Designing a minibinder against a Halobacillus ImmA/IrrE peptidase

The target is an ImmA/IrrE family metallo-endopeptidase from Halobacillus.

Target sequence: MFYQFTTLESHIHDLLISLSIQTPNQLAIENIAEQLNIRVYDWEHSSEAVIYKGINRIFLQKQLDREERWETFGHELGHILLHCGSQLNLPTRFVKYQEWKADNFALHFCVPTFMLLQMNLPFKKSQAITEVAFTFGVTSEFASQRLQHLEKQWLGLLADQSFSQRAYRSNQVGEKFENYE

Starting minibinder: NKKTKAEIAFEIHLLTLDLKDAPKQMEKARRKVKKGEISKKEGERIIAQIEKNMPQYVKEIKELMKQ

Backbone model:
Amino acid sequence: MFYQFTTLESHIHDLLISLSIQTPNQLAIENIAEQLNIRVYDWEHSSEAVIYKGINRIFLQKQLDREERWETFGHELGHILLHCGSQLNLPTRFVKYQEWKADNFALHFCVPTFMLLQMNLPFKKSQAITEVAFTFGVTSEFASQRLQHLEKQWLGLLADQSFSQRAYRSNQVGEKFENYE
Amino acid sequence: NKKTKAEIAFEIHLLTLDLKDAPKQMEKARRKVKKGEISKKEGERIIAQIEKNMPQYVKEIKELMKQ
């Protein structure tokens, strides 16, 4: 059990548990939106999160297929939950950062770590991508990106544990204990 | 300070959605009371607020349409 959740992964875990969502088949826009008091609409313009008169709304562009709709909902939800305000009058680099935060939220919300770690994934990457995409109702590109993030996070944890083991052996002579990140 | 025509149109759209949603939101409140998720008093407060808002939102739409 080497994997340690990031702050985002822990927050998403706690959020989904608070909604009584523990398995991938429970990840449904309508139930999540109702429990979070978010109104969801279809329209022909670009998808957008809007707060007006204290009401949280997510507009989803018509013609999104099922997978794109789910991913886009996660992105707009990220804007609402991370308190990303209006992007008007912000420098371009701050707007890009807010969009990156919303994309990163969607990646971890639509394919939550605590559910992903319960899967018995095939060793072959292409088969693992297909199984994740099917299980979580996301595109293969989204599933691939999600698995790349998980793999990098896992490799980073293993490297940190190895570094700490080497630092521990070095400190046995000197007394000092050095924690790894 | 001055609203554009696009901002006015969008605000009218949001107020219209509130009016169209009102029956569904009142029924949702009644359903939550029946399930025990909120008290009867809280459900009545929610419904009363929705009913109070509806004529005010109609008035706001009319004012926006004059712009």

Every structure and binding outcome here comes from prediction, and none has been measured.

Trial 1. With the starting design as the reference, what does L14->D in the binder's first helix do?

Result: The binder is far less likely to bind, by the model. L14 rests against the target's aromatic Y52 and F59, and with aspartate there the binder cannot be placed reliably. The likely cause is that a short, charged side chain covers those rings poorly and is costly to shield from water.

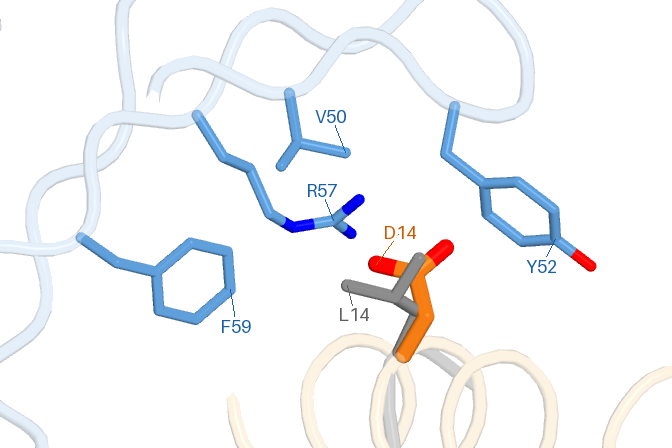
L14->D laid onto the earlier design's pose, with the old side chain in gray, the new one in orange and target V50, Y52, R57 and F59 in blue. Here and below, any dashes link polar atoms that lie close in one sampled model; the discussion ignores those that don't recur across predictions.

Trial 2. What about D21->Y, two turns along the same helix?

Result: The modelled interaction gets much weaker. D21 forms a salt bridge with target R39 and a hydrogen bond to target Y41, while the variant has no convincing bound arrangement. Tyrosine lacks the charge and is probably too bulky for the space.

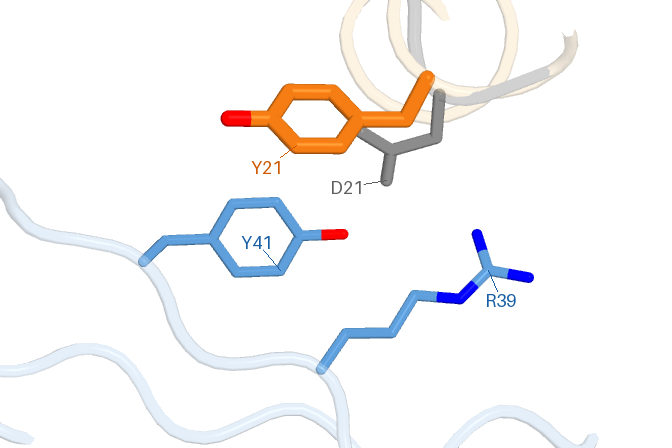
D21->Y laid onto the earlier design's pose, beside target R39 and Y41.

Trial 3. How does H13->F, also in the first helix, fare?

Result: The modelled interface improves, and this variant becomes the reference. Histidine only grazes target F59, whereas phenylalanine lies against both W43 and F59. A nonpolar ring seems a better partner for this aromatic patch. Binder D21 also settles closer against target Y41.

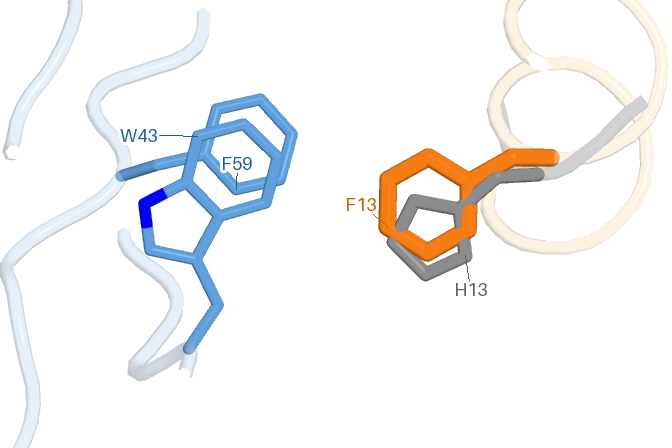
H13->F with target W43 and F59.

Trial 4. What happens when F10->Y and L15->E are made together in the first helix?

Result: The modelled interface deteriorates sharply, leaving no dependable placement. In the reference, F10 sits against target W43 and V50, and L15 against target Y52 and K53. Both replacements bring polar groups to contacts made by nonpolar side chains, which may explain the loss, but their shares cannot be separated.

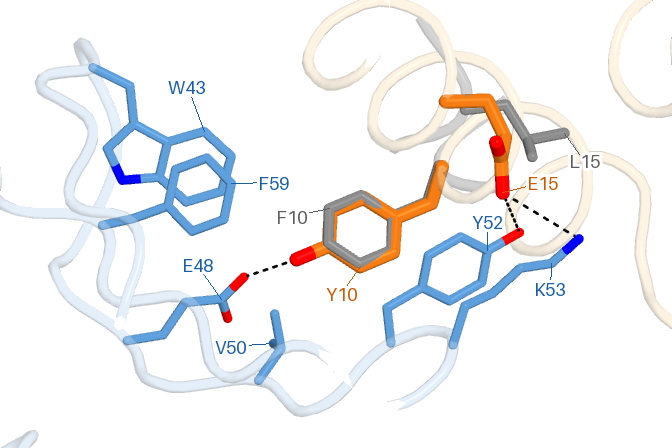
F10->Y and L15->E among target W43, E48, V50, Y52, K53 and F59.

Trial 5. What do Q25->N and R30->K, later in the first helix, do as a pair?

Result: The modelled interaction gets weaker. Q25 leans on target R39, which the shorter asparagine hardly reaches. Neither residue at position 30 keeps a contact with the target. Binder D21 also loses its salt bridge to R39 and its close fit against target Y41. Position 25 may help hold R39 in place, though the pair does not isolate that effect.

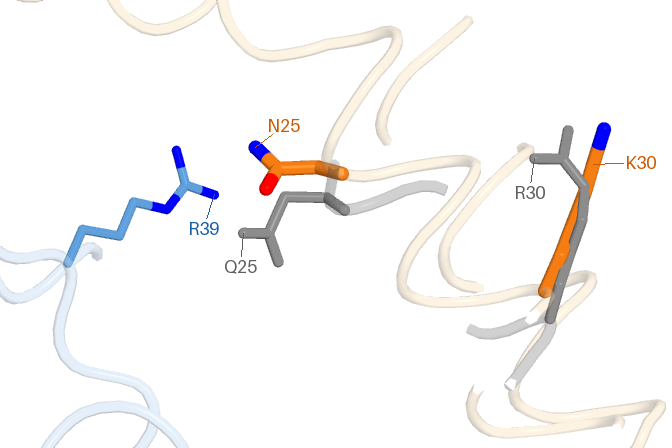
Q25->N and R30->K, shown with target R39.

Trial 6. And if Q25->N is paired with E11->Y, early in the same helix?

Result: By the model, binding becomes much less likely, and the binder finds no clear position. E11 lies against target Y52 and hydrogen-bonds to it, an arrangement a large ring may not reproduce. The drop exceeds that of the previous pair, which casts suspicion on E11->Y, but it is not tested alone.

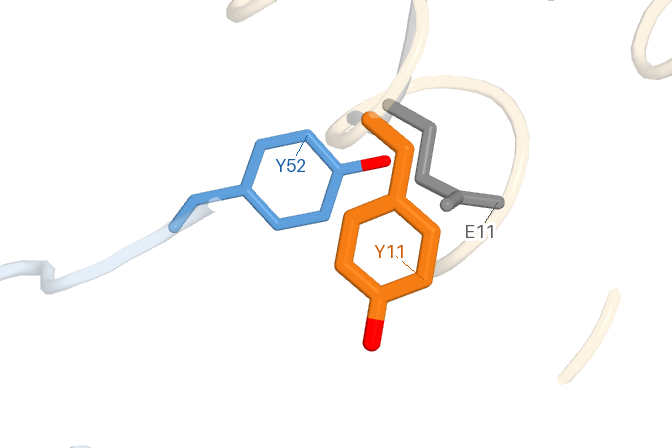
E11->Y next to target Y52.

Trial 7. How does the design respond to R31->K, toward the end of the first helix?

Result: The modelled interaction is about as strong as before, and the reference stays. R31 makes a salt bridge with target E34, while lysine, despite its matching charge, holds no lasting contact. That bridge appears to contribute little.

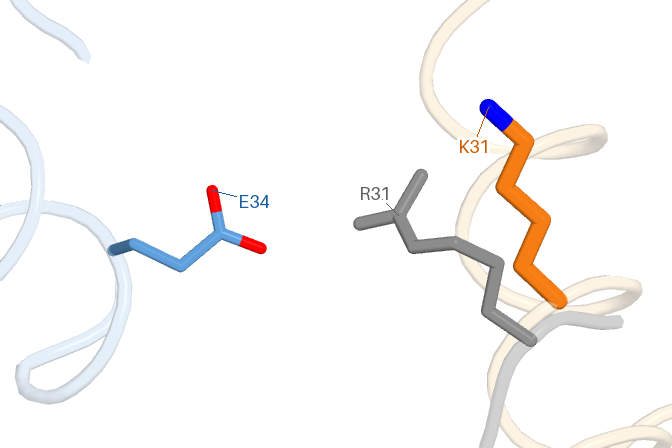
R31->K with target E34.

Trial 8. What does E60->M do in the binder's second helix?

Result: The binder is less likely to bind, by the model. Methionine still touches target K53 but cannot form glutamate's salt bridge with it. Elsewhere, binder L15 loses contact with K53, and binder L14 gains contact with target R57. A negative charge seems to serve K53 better than a nonpolar chain does here.

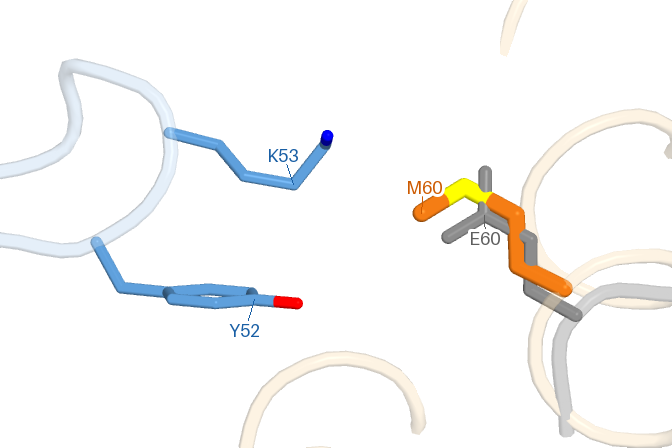
E60->M near target Y52 and K53.

Trial 9. What comes of L17->I in the first helix together with Y57->N in the second?

Result: The modelled interface holds roughly steady, and neither replacement is kept. Isoleucine covers target Y41 and F59 as leucine does, while asparagine gives up tyrosine's contact with target K53. Both changes may be harmless, or their effects may cancel.

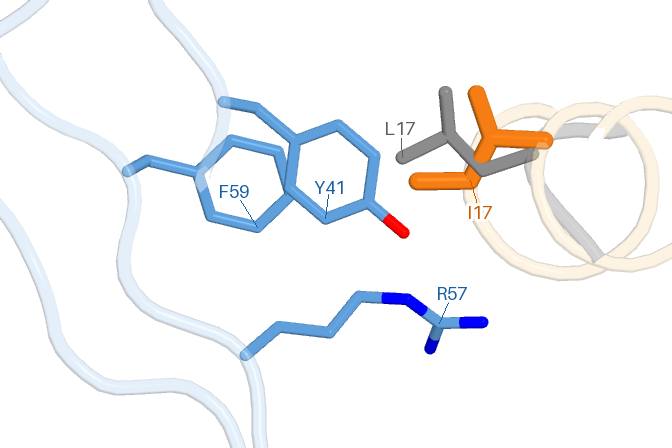
L17->I with target Y41, R57 and F59.

Trial 10. How does D18->P, in the middle of the first helix, turn out?

Result: The modelled interaction gets far weaker, with no trustworthy complex. D18 forms a salt bridge with target R39. Proline removes the charge and also lacks the backbone NH that a helix uses for hydrogen bonding, so either effect could be responsible.

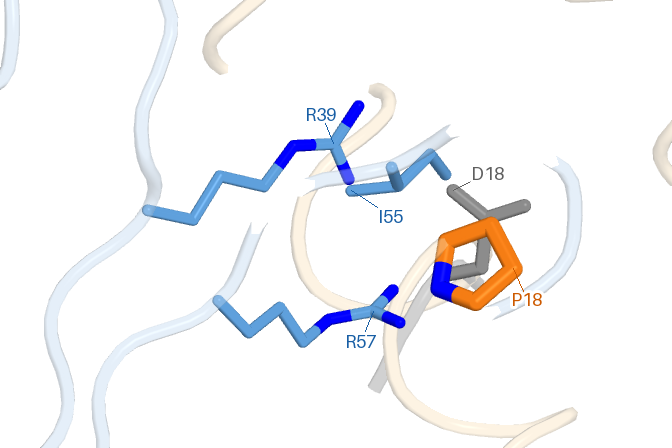
D18->P laid onto the earlier design's pose, near target R39, I55 and R57.

Trial 11. Back toward the end of that helix, what does R31->G do?

Result: The binder is about as likely to bind, by the model, and the reference is unchanged. The salt bridge to target E34 disappears again, this time with the whole side chain. As with lysine, the bridge looks dispensable.

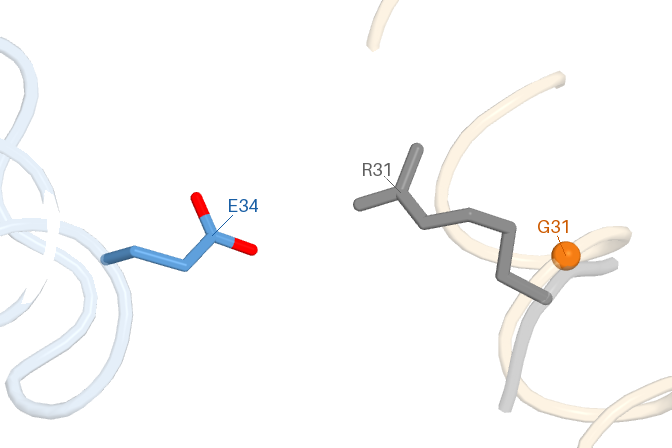
R31->G with target E34.

Trial 12. What is the effect of L14->W in the first helix?

Result: The modelled interface deteriorates severely, and the binder's placement becomes uncertain. In the reference, L14 nestles among target V50, Y52 and F59. Tryptophan is hydrophobic too but much larger, which suggests that size and shape matter at this spot.

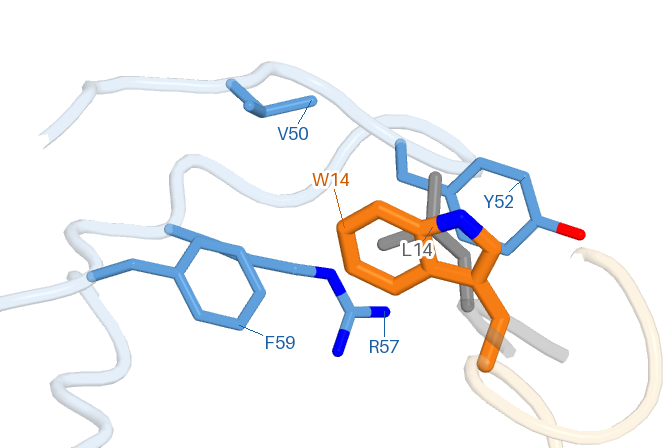
L14->W among target V50, Y52, R57 and F59.

Trial 13. What about L14->Y combined with L17->M, one turn away?

Result: Binding is far less likely, by the model, and no reliable arrangement emerges. Both leucines touch target F59, with L14 also meeting V50 and Y52, and L17 meeting Y41. A tyrosine too large for the site would fit the tryptophan outcome, although methionine may contribute.

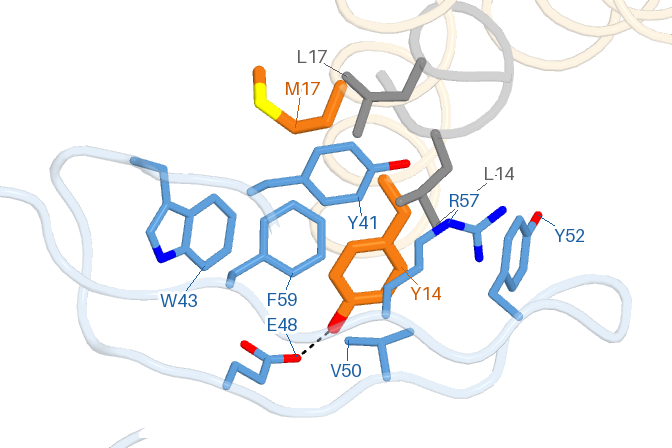
L14->Y and L17->M with target Y41, W43, E48, V50, Y52, R57 and F59.

Trial 14. How does Y57->D, in the second helix, fare?

Result: The modelled interaction gets stronger, and the replacement joins F13 in the reference. The contacts do not explain this, since tyrosine rests against target K53 and aspartate has no persistent partner. One possibility is longer-range attraction to the positive K53, which the neutral asparagine tried earlier could not offer.

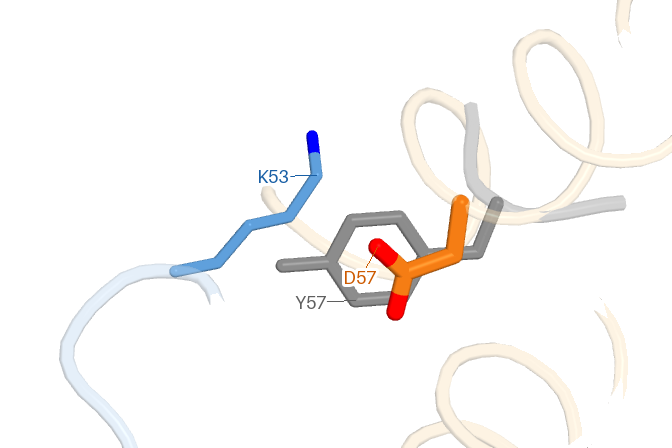
Y57->D with target K53.

Trial 15. What happens with D21->P in the first helix?

Result: The modelled interface deteriorates greatly, with no credible docking. D21 fits against target R39 and Y41, forming a salt bridge with the first and a hydrogen bond with the second. Proline can make neither bond and may bend the helix. Since tyrosine also fares badly, the aspartate's own interactions probably matter.

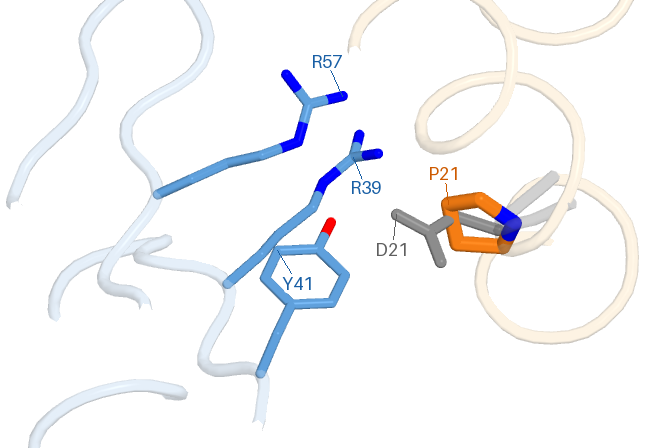
D21->P laid onto the earlier design's pose, beside target R39, Y41 and R57.

Trial 16. What does F13->H, restoring the starting residue, do to the current reference?

Result: The modelled interaction gets weaker, so F13 stays. Histidine loses the contact with target W43 and only brushes F59, and binder E11 loses its hydrogen bond to target Y52. Phenylalanine's predicted advantage therefore holds with either tyrosine or aspartate at binder position 57.

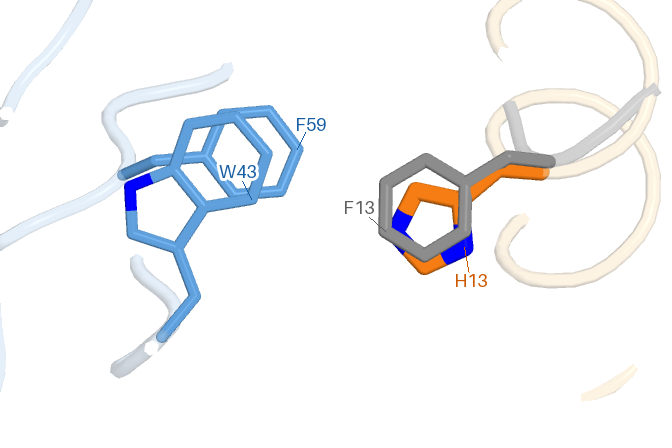
F13->H with target W43 and F59.

Trial 17. What do the neighbouring first-helix replacements Q25->E and M26->K do together?

Result: The binder is more likely to bind, by the model, and both enter the reference. Glutamate keeps glutamine's reach and its contact with target R39, and adds a salt bridge to it. Position 26 has no steady contact before or after. The new bridge is a plausible explanation, but K26 could also contribute.

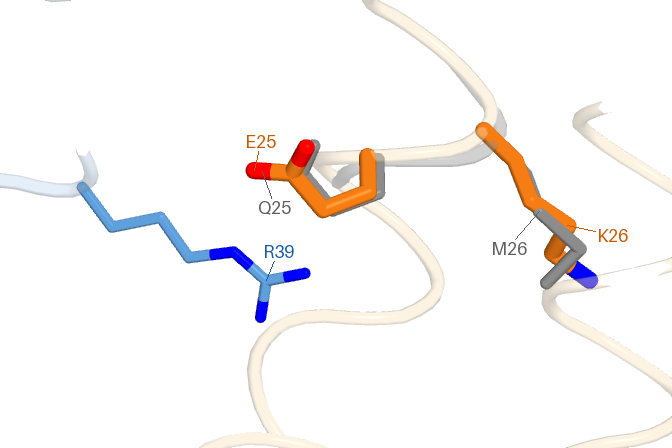
Q25->E and M26->K, shown with target R39.

Trial 18. How does L14->K in the first helix turn out?

Result: The modelled interaction gets much weaker, and the reference stands. L14 now touches target V50, Y52, R57 and F59, with a backbone hydrogen bond to R57, whereas the lysine variant has no well-defined position. A positive charge probably suits neither the nonpolar patch nor the nearby arginine.

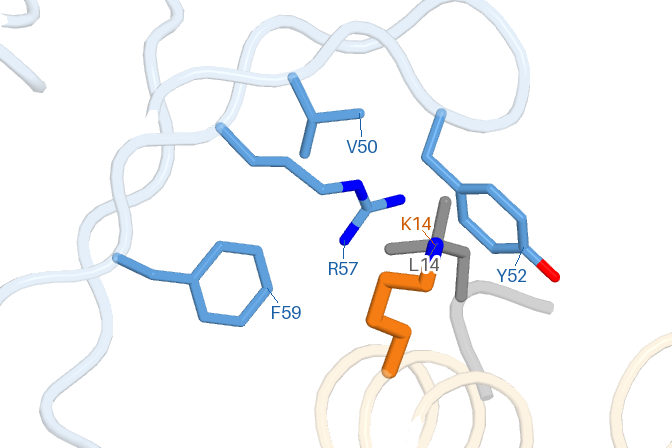
L14->K among target V50, Y52, R57 and F59.

The best design is the one from trial 17, carrying H13->F, Q25->E, M26->K and Y57->D. By the model it is far more likely to bind than the start, and its interface is predicted with confidence.

Final sequence: NKKTKAEIAFEIFLLTLDLKDAPKEKEKARRKVKKGEISKKEGERIIAQIEKNMPQDVKEIKELMKQ

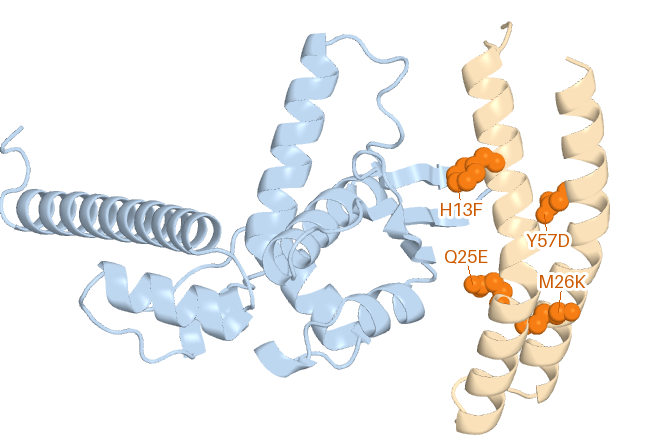
The whole final complex, with the target in pale blue, the binder in pale orange and the side chains that differ from the start as orange spheres.

The predictions favor a binder whose first helix lays nonpolar side chains across the target's strand residues Y41, W43, V50, Y52 and F59. At the centre is binder L14, where both charged replacements and the larger tryptophan cause large predicted losses. Position 13 does better with phenylalanine than with histidine. F10, L15 and L17 complete this face, and E11 adds a hydrogen bond to target Y52. These four are changed only in pairs, so their individual needs are less certain, though position 17 appears to accept isoleucine.

Around that face, the predictions favor acidic side chains near the target's positive charges: D18, D21 and probably E25 for target R39, and E60 for target K53, with D57 helping despite having no steady contact. The bridge from binder R31 to target E34 seems optional. The changes to avoid, by the model, are charge or extra bulk at position 14, proline at 18 or 21, and loss of the acids that pair with target R39 and K53.